# Side-chain changes in a minibinder against an HTH arsR-type domain-containing protein

The target is an HTH arsR-type domain-containing protein from Bacillales.

Target sequence: MFRTTKNIYRALADSTRREILNLLSKGEQTQSDIVKEFNISQPAINKQLKILKEEGFIHVRKSGRYRYYSLERETFEVAYRQMVGEIGTMLDQTLMDLKHYVENKEEDDD

Starting binder sequence: MSKAEEEIEEIKEDAQKFKKKIEEYRKVAKKLKKYISKKNKKKDKELNKRLDEFEALLDIFWELERELTKILIESLKKQ

Here is the predicted structure of the unmutated complex.
């Protein structure tokens, strides 16, 4: 299946990663700014940031001793739109299968 | 209208289309549940479970799409 769309599902599976993306949608943040927003350990936050970076949804730049994180908006938007399309197709297929199941039961009972 | 404002409006329009599609799926699922409950009580439990799960997925996708649309719109406002 599509790599970009698969990556967005992985990125969105965890609520902390979704909250990080939401924070970064408001602007660039330092690593310490991100850590301060969550009630979990810094190593746990760093693990989530690594996943988002590997998936391509955030960018890190170094300036002096600080790391600055930002949303890769265009990559995120492309993945979002692909995900919405795939969900629509999956839902169409699921509903079609359910209707077929019901129609075959009706024919058998008749 | 600025380029960012045009993109935001397009995202809102696409979000609304998705939400309408979810609502249409919910209406069909409700009709199927009514039809099934009138026809076969012995098999209603399994099929109703599958339809309940489908409706739960619709709720999840509704909220997920809303959350992601918010992220996109907010990011465009910061440009």
């Amino acid at each position: 299946m599509f790599r970009t769309t698969k990556n967005i599902y992985r990125a969105l599976a965890d609520s902390t990663r979704r909250e990080i993306l939401n924070l970064l949608s408001k602007g660039e943040q330092t690593q310490s700014d991100i850590v301060k927003e969550f009630n979990i350990s810094q190593p746990a936050i760093n693990k989530q940031l690594k996943i988002l970076k590997e998936e391509g949804f955030i960018h890190v730049r170094k300036s002096g001793r600080y790391r600055y994180y930002s949303l890769e908006r265009e990559t995120f938007e492309v993945a979002y739109r692909q995900m919405v399309g795939e969900i629509g197709t999956m839902l169409d297929q699921t509903l079609m299968d359910l209707k077929h199941y019901v129609e075959n039961k009706e024919e058998d009972d008749d | 209208m600025s380029k960012a404002e045009e993109e935001i409006e397009e995202i809102k329009e696409d979000a609304q289309k998705f939400k309408k599609k979810i609502e249409e799926y919910r209406k069909v699922a409700k009709k199927l549940k009514k039809y099934i409950s009138k026809k076969n009580k012995k098999k209603d439990k399994e099929l109703n479970k599958r339809l309940d799960e489908f409706e739960a997925l619709l709720d999840i996708f509704w909220e997920l799409e809303r959350e992601l649309t918010k992220i996109l719109i907010e990011s465009l406002k910061k440009q």

All structures and effects on binding described here are computed predictions, not measurements.

## Round 1: Y35A/L47I/E67R

Binder Tyr35 contacts target Val102 and hydrogen-bonds to Glu106. Binder Leu47 rests against target Tyr101 and Val102, and binder Glu67 forms a salt bridge with target Arg18. After Y35A/L47I/E67R, predicted affinity is about the same, and the starting sequence remains the working design.

Ile47 keeps the leucine's partners, Ala35 has no persistent contact, and Arg67 brings a like charge near target Arg18. Neither lost polar interaction appears essential.

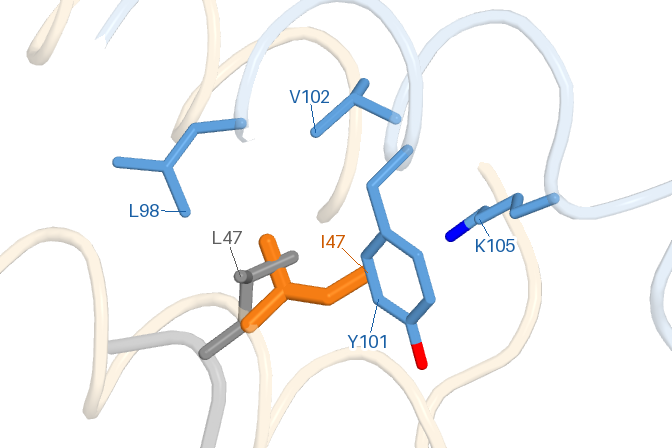
L47I beside target Leu98, Tyr101, Val102 and Lys105, with the old side chain gray, the new one orange and target residues blue. Here and below, any dashes link polar atoms that lie close in one sampled model; the description keeps to bonds found in a majority of the models.

## Round 2: Y25R/F54M

Binder Tyr25 lies against target Leu91, Asp92 and Leu95, hydrogen-bonding to Asp92, while binder Phe54 covers target Leu91, Thr94, Leu95 and Leu98. Under Y25R/F54M, computed affinity moves downward, and the pair is dropped.

Arg25 keeps both leucines and forms a salt bridge with target Asp92, but Met54 reaches only Thr94. The charge pair may not make up for reduced nonpolar coverage.

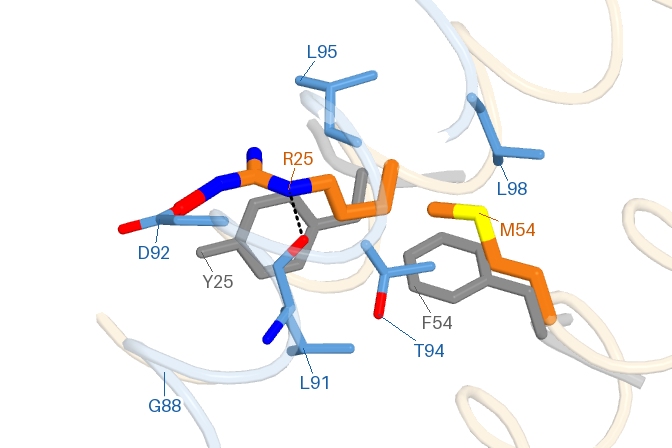
Y25R/F54M with target Leu91, Asp92, Thr94, Leu95 and Leu98.

## Round 3: L64F/T69L

Binder Leu64 touches target Leu12 and Met83, and binder Thr69 hydrogen-bonds to target Tyr80. L64F/T69L leaves predicted affinity essentially conserved and is not adopted.

Phe64 retains only target Leu12, and Leu69 replaces the hydrogen bond with packing against Tyr80. Binder Lys41 gains a salt bridge with target Asp109. These gains and losses may cancel.

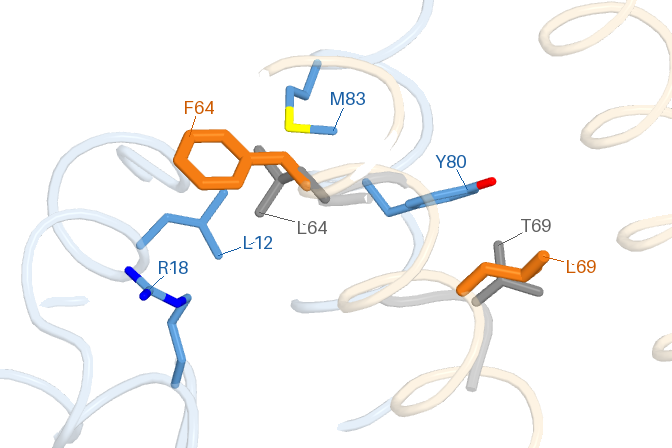
L64F/T69L with target Leu12, Arg18, Tyr80 and Met83.

## Round 4: F61S

Binder Phe61, in the second helix, sits against target Ile87, Met90 and Leu91. The F61S variant is predicted to be a better binder and becomes the working design.

Ser61 only grazes target Ile87 and Leu91. Elsewhere, binder Lys21 gains a hydrogen bond to the target Gly88 backbone, and binder Leu32 and Glu46 reach target Leu98 and Tyr101, respectively, while some other packing fades. Removing the ring may let the helices settle more favorably.

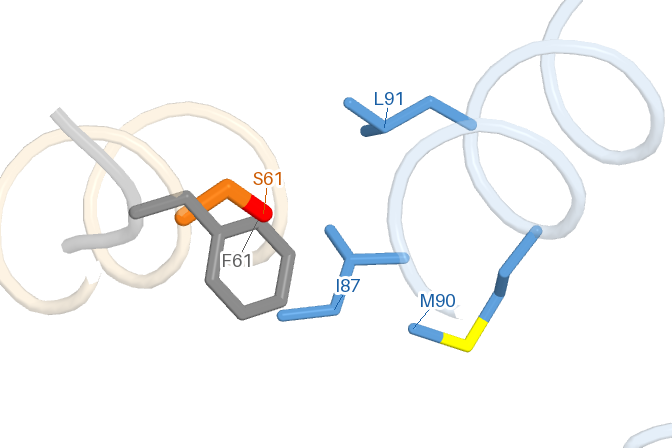
F61S with target Ile87, Met90 and Leu91.

## Round 5: V28M/S61G

Binder Val28 lightly touches target Leu95, as binder Ser61 does target Ile87 and Leu91. V28M/S61G is predicted to be neutral for binding and is not kept.

Met28 meets target Leu95 more fully, Gly61 skims Ile87, and binder Leu57 now also reaches Ile87. Position 61 appears to need little side chain.

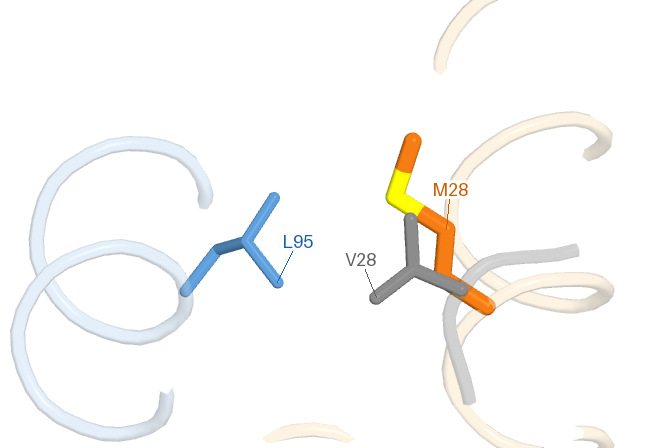
V28M with target Leu95.

## Round 6: K21V/L47V/K78D

Binder Lys21 forms a salt bridge with target Asp92 and a hydrogen bond to the Gly88 backbone. Binder Leu47 contacts target Tyr101, and binder Lys78 contacts target Lys26. The K21V/L47V/K78D variant's modelled grip is far looser, and it is discarded.

Val21 makes no lasting contact, Val47 touches target Tyr101 and Val102, and Asp78 only brushes Ser25. Binder Asp44 loses its hold on target Tyr101. The missing Lys21 salt bridge is a plausible cause, though not an isolated one.

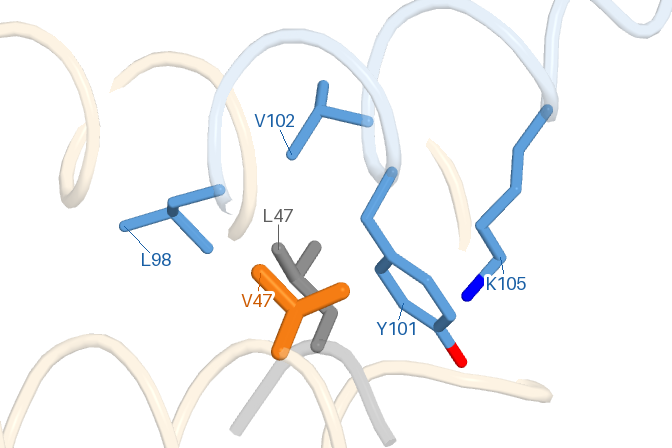
L47V with target Leu98, Tyr101, Val102 and Lys105.

## Round 7: L58W/K78E

Binder Leu58 rests on target Leu91, and binder Lys78 on target Lys26. After L58W/K78E, predicted affinity is much lower, so the working design stands.

Trp58 finds no stable partner, while Glu78 touches target Lys26 and Gly27. Hydrogen bonds from binder Lys21 and Glu65 to target Gly88 and Tyr80 disappear. Tryptophan may be too bulky here, but an acidic residue 78 also features in round 6 and could contribute.

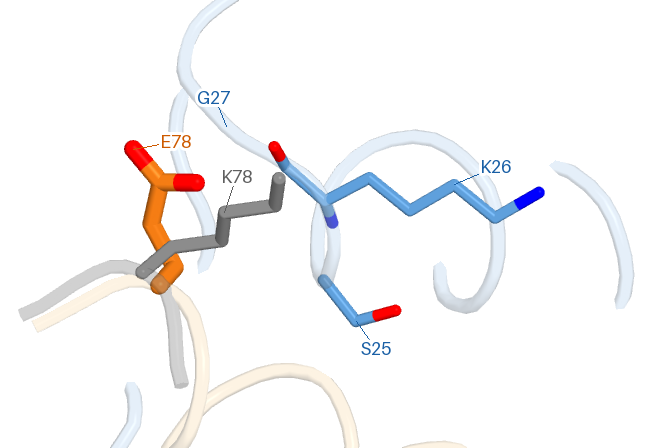
K78E with target Ser25, Lys26 and Gly27.

## Round 8: L47Y/L76Y

Binder Leu47 contacts target Tyr101, and binder Leu76 contacts target Arg73. Under L47Y/L76Y, computed affinity hardly moves, and neither change is retained.

Tyr47 spans target Leu98, Tyr101 and Val102, and Tyr76 adds a hydrogen bond to Glu77. Losses elsewhere, including binder Leu32 against target Leu98, may offset these additions.

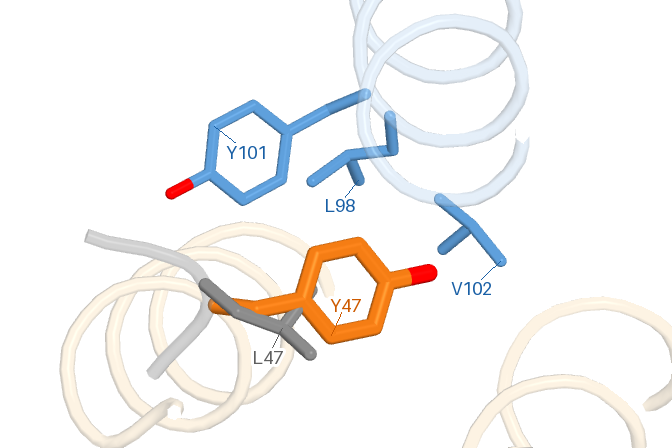
L47Y with target Leu98, Tyr101 and Val102.

## Round 9: L68V

Binder Leu68 sits among target Leu12, Phe76, Tyr80 and Met83. L68V conserves predicted affinity and is not adopted.

Val68 keeps all but target Met83, suggesting that this hydrophobic site accepts a shorter, branched residue. The hydrogen bond from binder Lys21 to target Gly88 also vanishes, so it appears dispensable.

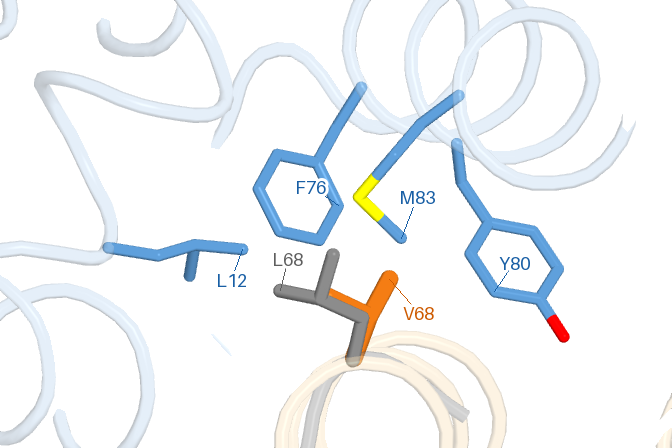
L68V with target Leu12, Phe76, Tyr80 and Met83.

## Round 10: S61P/S75I

Binder Ser61 grazes target Ile87 and Leu91. Binder Ser75 touches target Ser25 and Arg73, sharing a backbone hydrogen bond with Ser25. The S61P/S75I variant is predicted to be a far worse binder and is rejected.

Pro61 contacts target Ile87. Ile75 adds target Leu71 but loses the backbone bond. Proline may distort the helix, and isoleucine may obstruct close backbone approach; either could account for the decline.

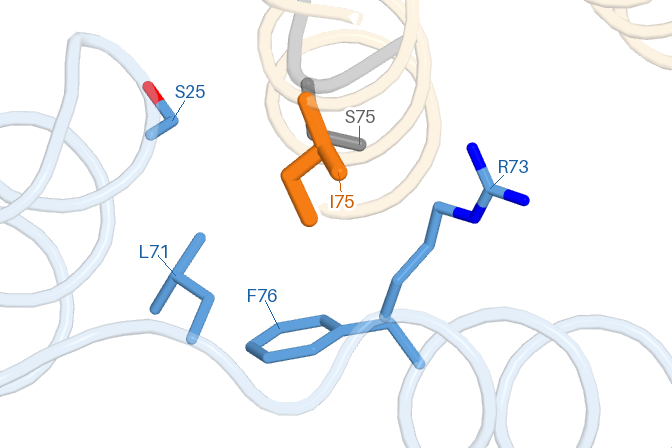
S75I with target Ser25, Leu71, Arg73 and Phe76.

## Round 11: D44S/L47A/F54L

Binder Asp44, in the loop, hydrogen-bonds to target Tyr101, which binder Leu47 also touches. Binder Phe54 lies against target Thr94 and Leu95. D44S/L47A/F54L is predicted to be strongly detrimental to binding and is dropped.

Ser44 loses its hold, while Ala47 and Leu54 keep their partners with smaller side chains. The lost hydrogen bond and thinner packing may both matter.

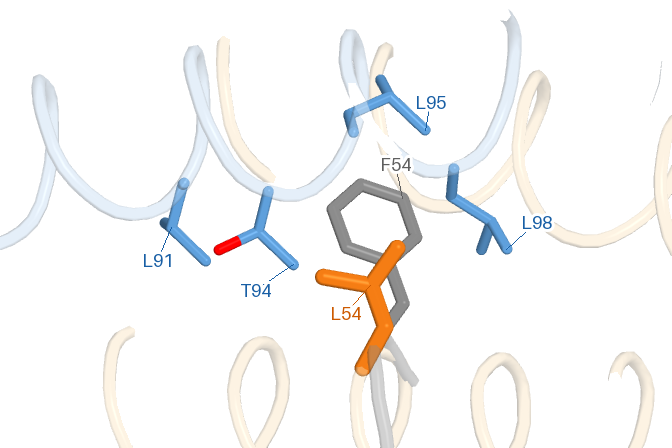
F54L with target Leu91, Thr94, Leu95 and Leu98.

## Round 12: Y25W/E46Y/L64Y

Binder Tyr25 contacts target Leu91 and Leu95 and hydrogen-bonds to Asp92. Binder Glu46 touches target Tyr101, and binder Leu64 touches target Leu12. The Y25W/E46Y/L64Y variant's predicted grip is much looser, leaving the working design unchanged.

Trp25 keeps the hydrogen bond but shifts from target Leu95 toward Gly88. Tyr46 stays on target Tyr101, which binder Arg50 loses, and Tyr64 adds Met83. The larger rings may crowd the interface, although the contacts do not explain so large a loss.

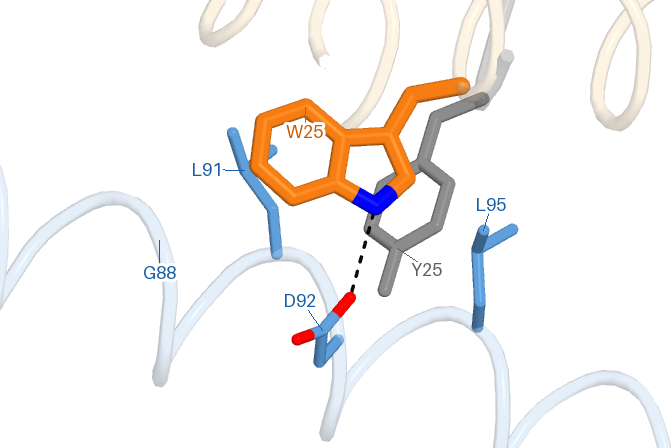
Y25W with target Gly88, Leu91, Asp92 and Leu95.

## Round 13: Y25L/S61L

Binder Tyr25 bonds to target Asp92 beside Leu91 and Leu95, and binder Ser61 skims target Ile87 and Leu91. After Y25L/S61L, computed affinity is lower, and the pair is discarded.

Leu25 contacts target Leu91, Thr94 and Leu95 but cannot hydrogen-bond to Asp92. Leu61 meets target Ile87, and binder Asp44 loses its bond to target Tyr101. Restoring bulk at position 61 may undo the benefit of round 4, alongside any cost of the lost bonds.

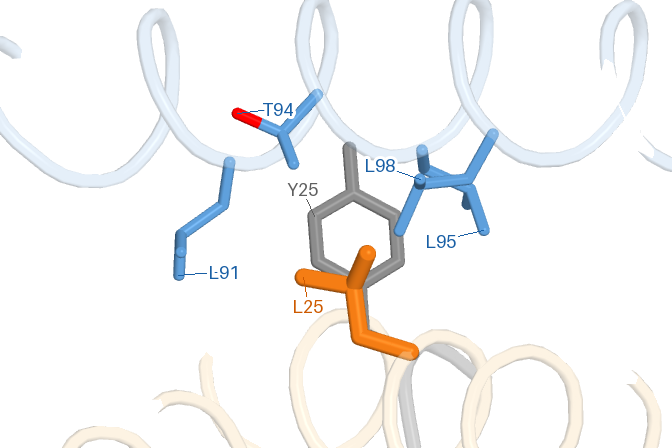
Y25L with target Leu91, Thr94, Leu95 and Leu98, the old binder laid onto the new pose.

## Round 14: L51Q

Binder Leu51 makes only marginal contact with target Leu98. Under L51Q, predicted affinity stays level, and leucine is retained.

Gln51 is equally marginal, which probably explains why a polar residue is tolerated. Binder Leu64 also loses target Leu12 without evident cost.

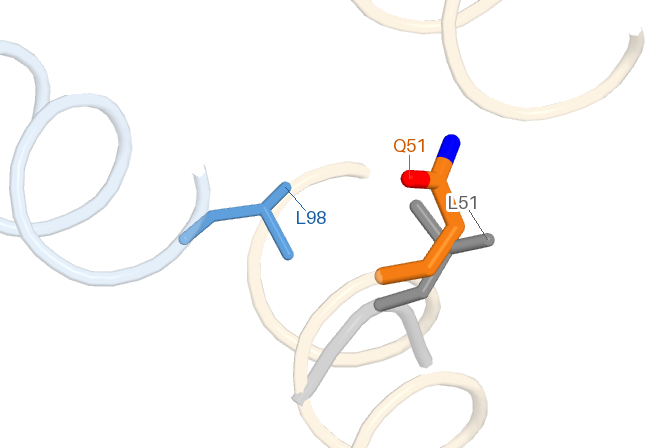
L51Q with target Leu98.

## Round 15: I22A/E74V

Binder Ile22 brushes target Leu91, and binder Glu74 lies against target Ser25 and Lys26. I22A/E74V compromises predicted affinity and is not kept.

Ala22 loses its contact, while Val74 keeps both partners. The contacts explain little; weaker packing within the binder or loss of negative charge near target Lys26 may contribute.

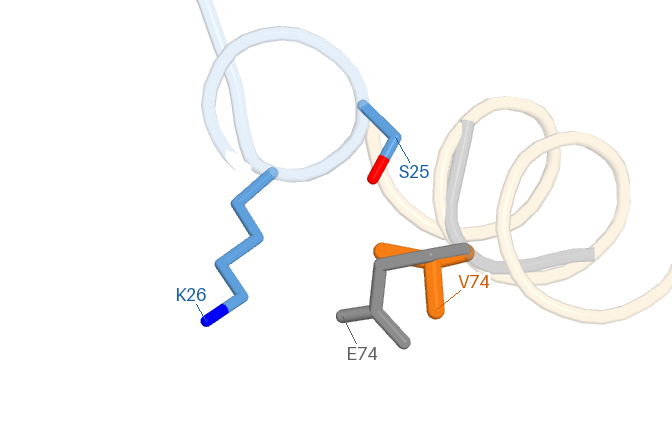
E74V with target Ser25 and Lys26.

## Round 16: L68T/L76M

Binder Leu68 contacts target Leu12, Phe76, Tyr80 and Met83, and binder Leu76 contacts target Arg73. The L68T/L76M variant is predicted to be a better binder and becomes the working design.

Thr68 keeps all of the leucine's partners, and Met76 lightly touches target Arg73 and Glu77. The contacts do not account for the gain. Similarly sized valine at position 68 is neutral in round 9, so shortening alone seems insufficient.

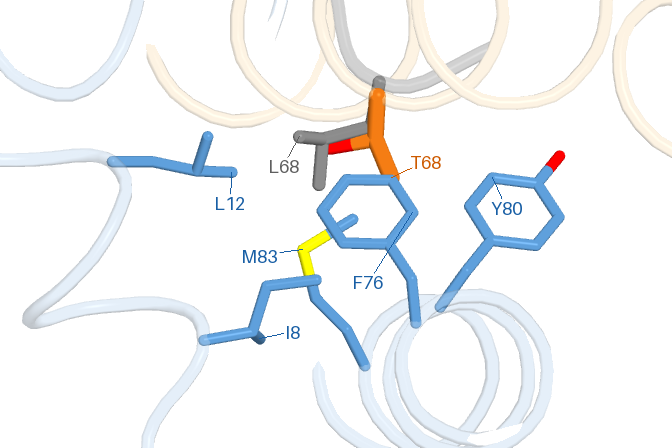
L68T with target Ile8, Leu12, Phe76, Tyr80 and Met83.

## Round 17: D14I/A29V/K78N

Binder Asp14, initially paired with target Arg81, now has no persistent target contact, nor does binder Ala29. Binder Lys78 touches target Lys26. D14I/A29V/K78N is predicted to be beneficial for binding and is adopted.

Ile14 fits against target Tyr80, Arg81 and Val84, while Val29 stays off the interface. Asn78 keeps target Lys26 and hydrogen-bonds to the Ser25 backbone. Binder Glu10 gains a salt bridge with target Arg81, and binder Ile11 reaches target Tyr80. Both the new packing and the polar bonds may help, but their effects are not separated.

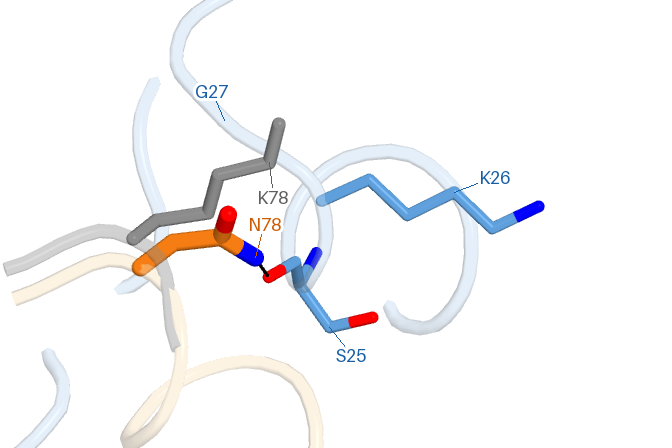
K78N with target Ser25, Lys26 and Gly27.

## Final design and target preferences

The best design carries D14I/A29V/F61S/L68T/L76M/K78N and is predicted to bind far better than the starting binder.

Final binder sequence: MSKAEEEIEEIKEIAQKFKKKIEEYRKVVKKLKKYISKKNKKKDKELNKRLDEFEALLDISWELERETTKILIESMKNQ

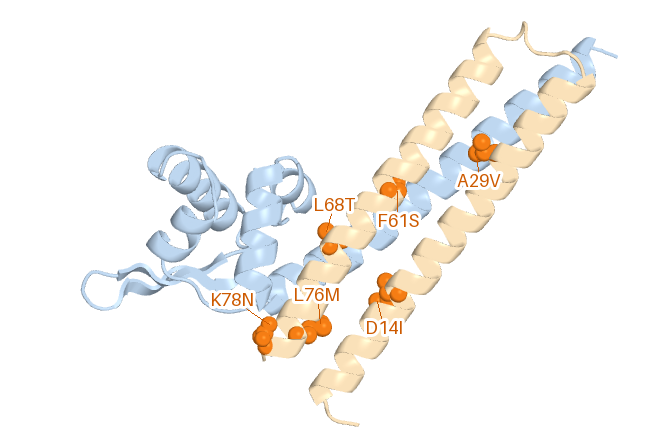
The final complex, with the target pale blue, the binder pale orange and side chains that differ from the start as orange spheres.

The predictions favor nonpolar coverage of the target surface from Val84 to Leu95, supplied by binder Ile14, Phe18, Tyr25, Phe54 and Leu58. Every round replacing Tyr25, Phe54 or Leu58 fares worse, though always with other changes present. Binder position 61 favors a small residue, and serine there is the only gain traced to a single change. Around target Leu12, Phe76 and Tyr80, binder Thr68 sits with the hydrophobic Leu64, Ile71 and Leu72.

The favored polar contacts are binder Lys21 and Tyr25 with target Asp92, binder Asp44 with target Tyr101, binder Glu10 with target Arg81, and binder Ser75 and Asn78 with the target Ser25 backbone. Binder positions 47 and 51 appear more permissive.

On the evidence of combined changes, the predictions also disfavor proline or leucine at binder position 61, isoleucine at 75, acidic residues at 78, and tryptophan at 25 or 58.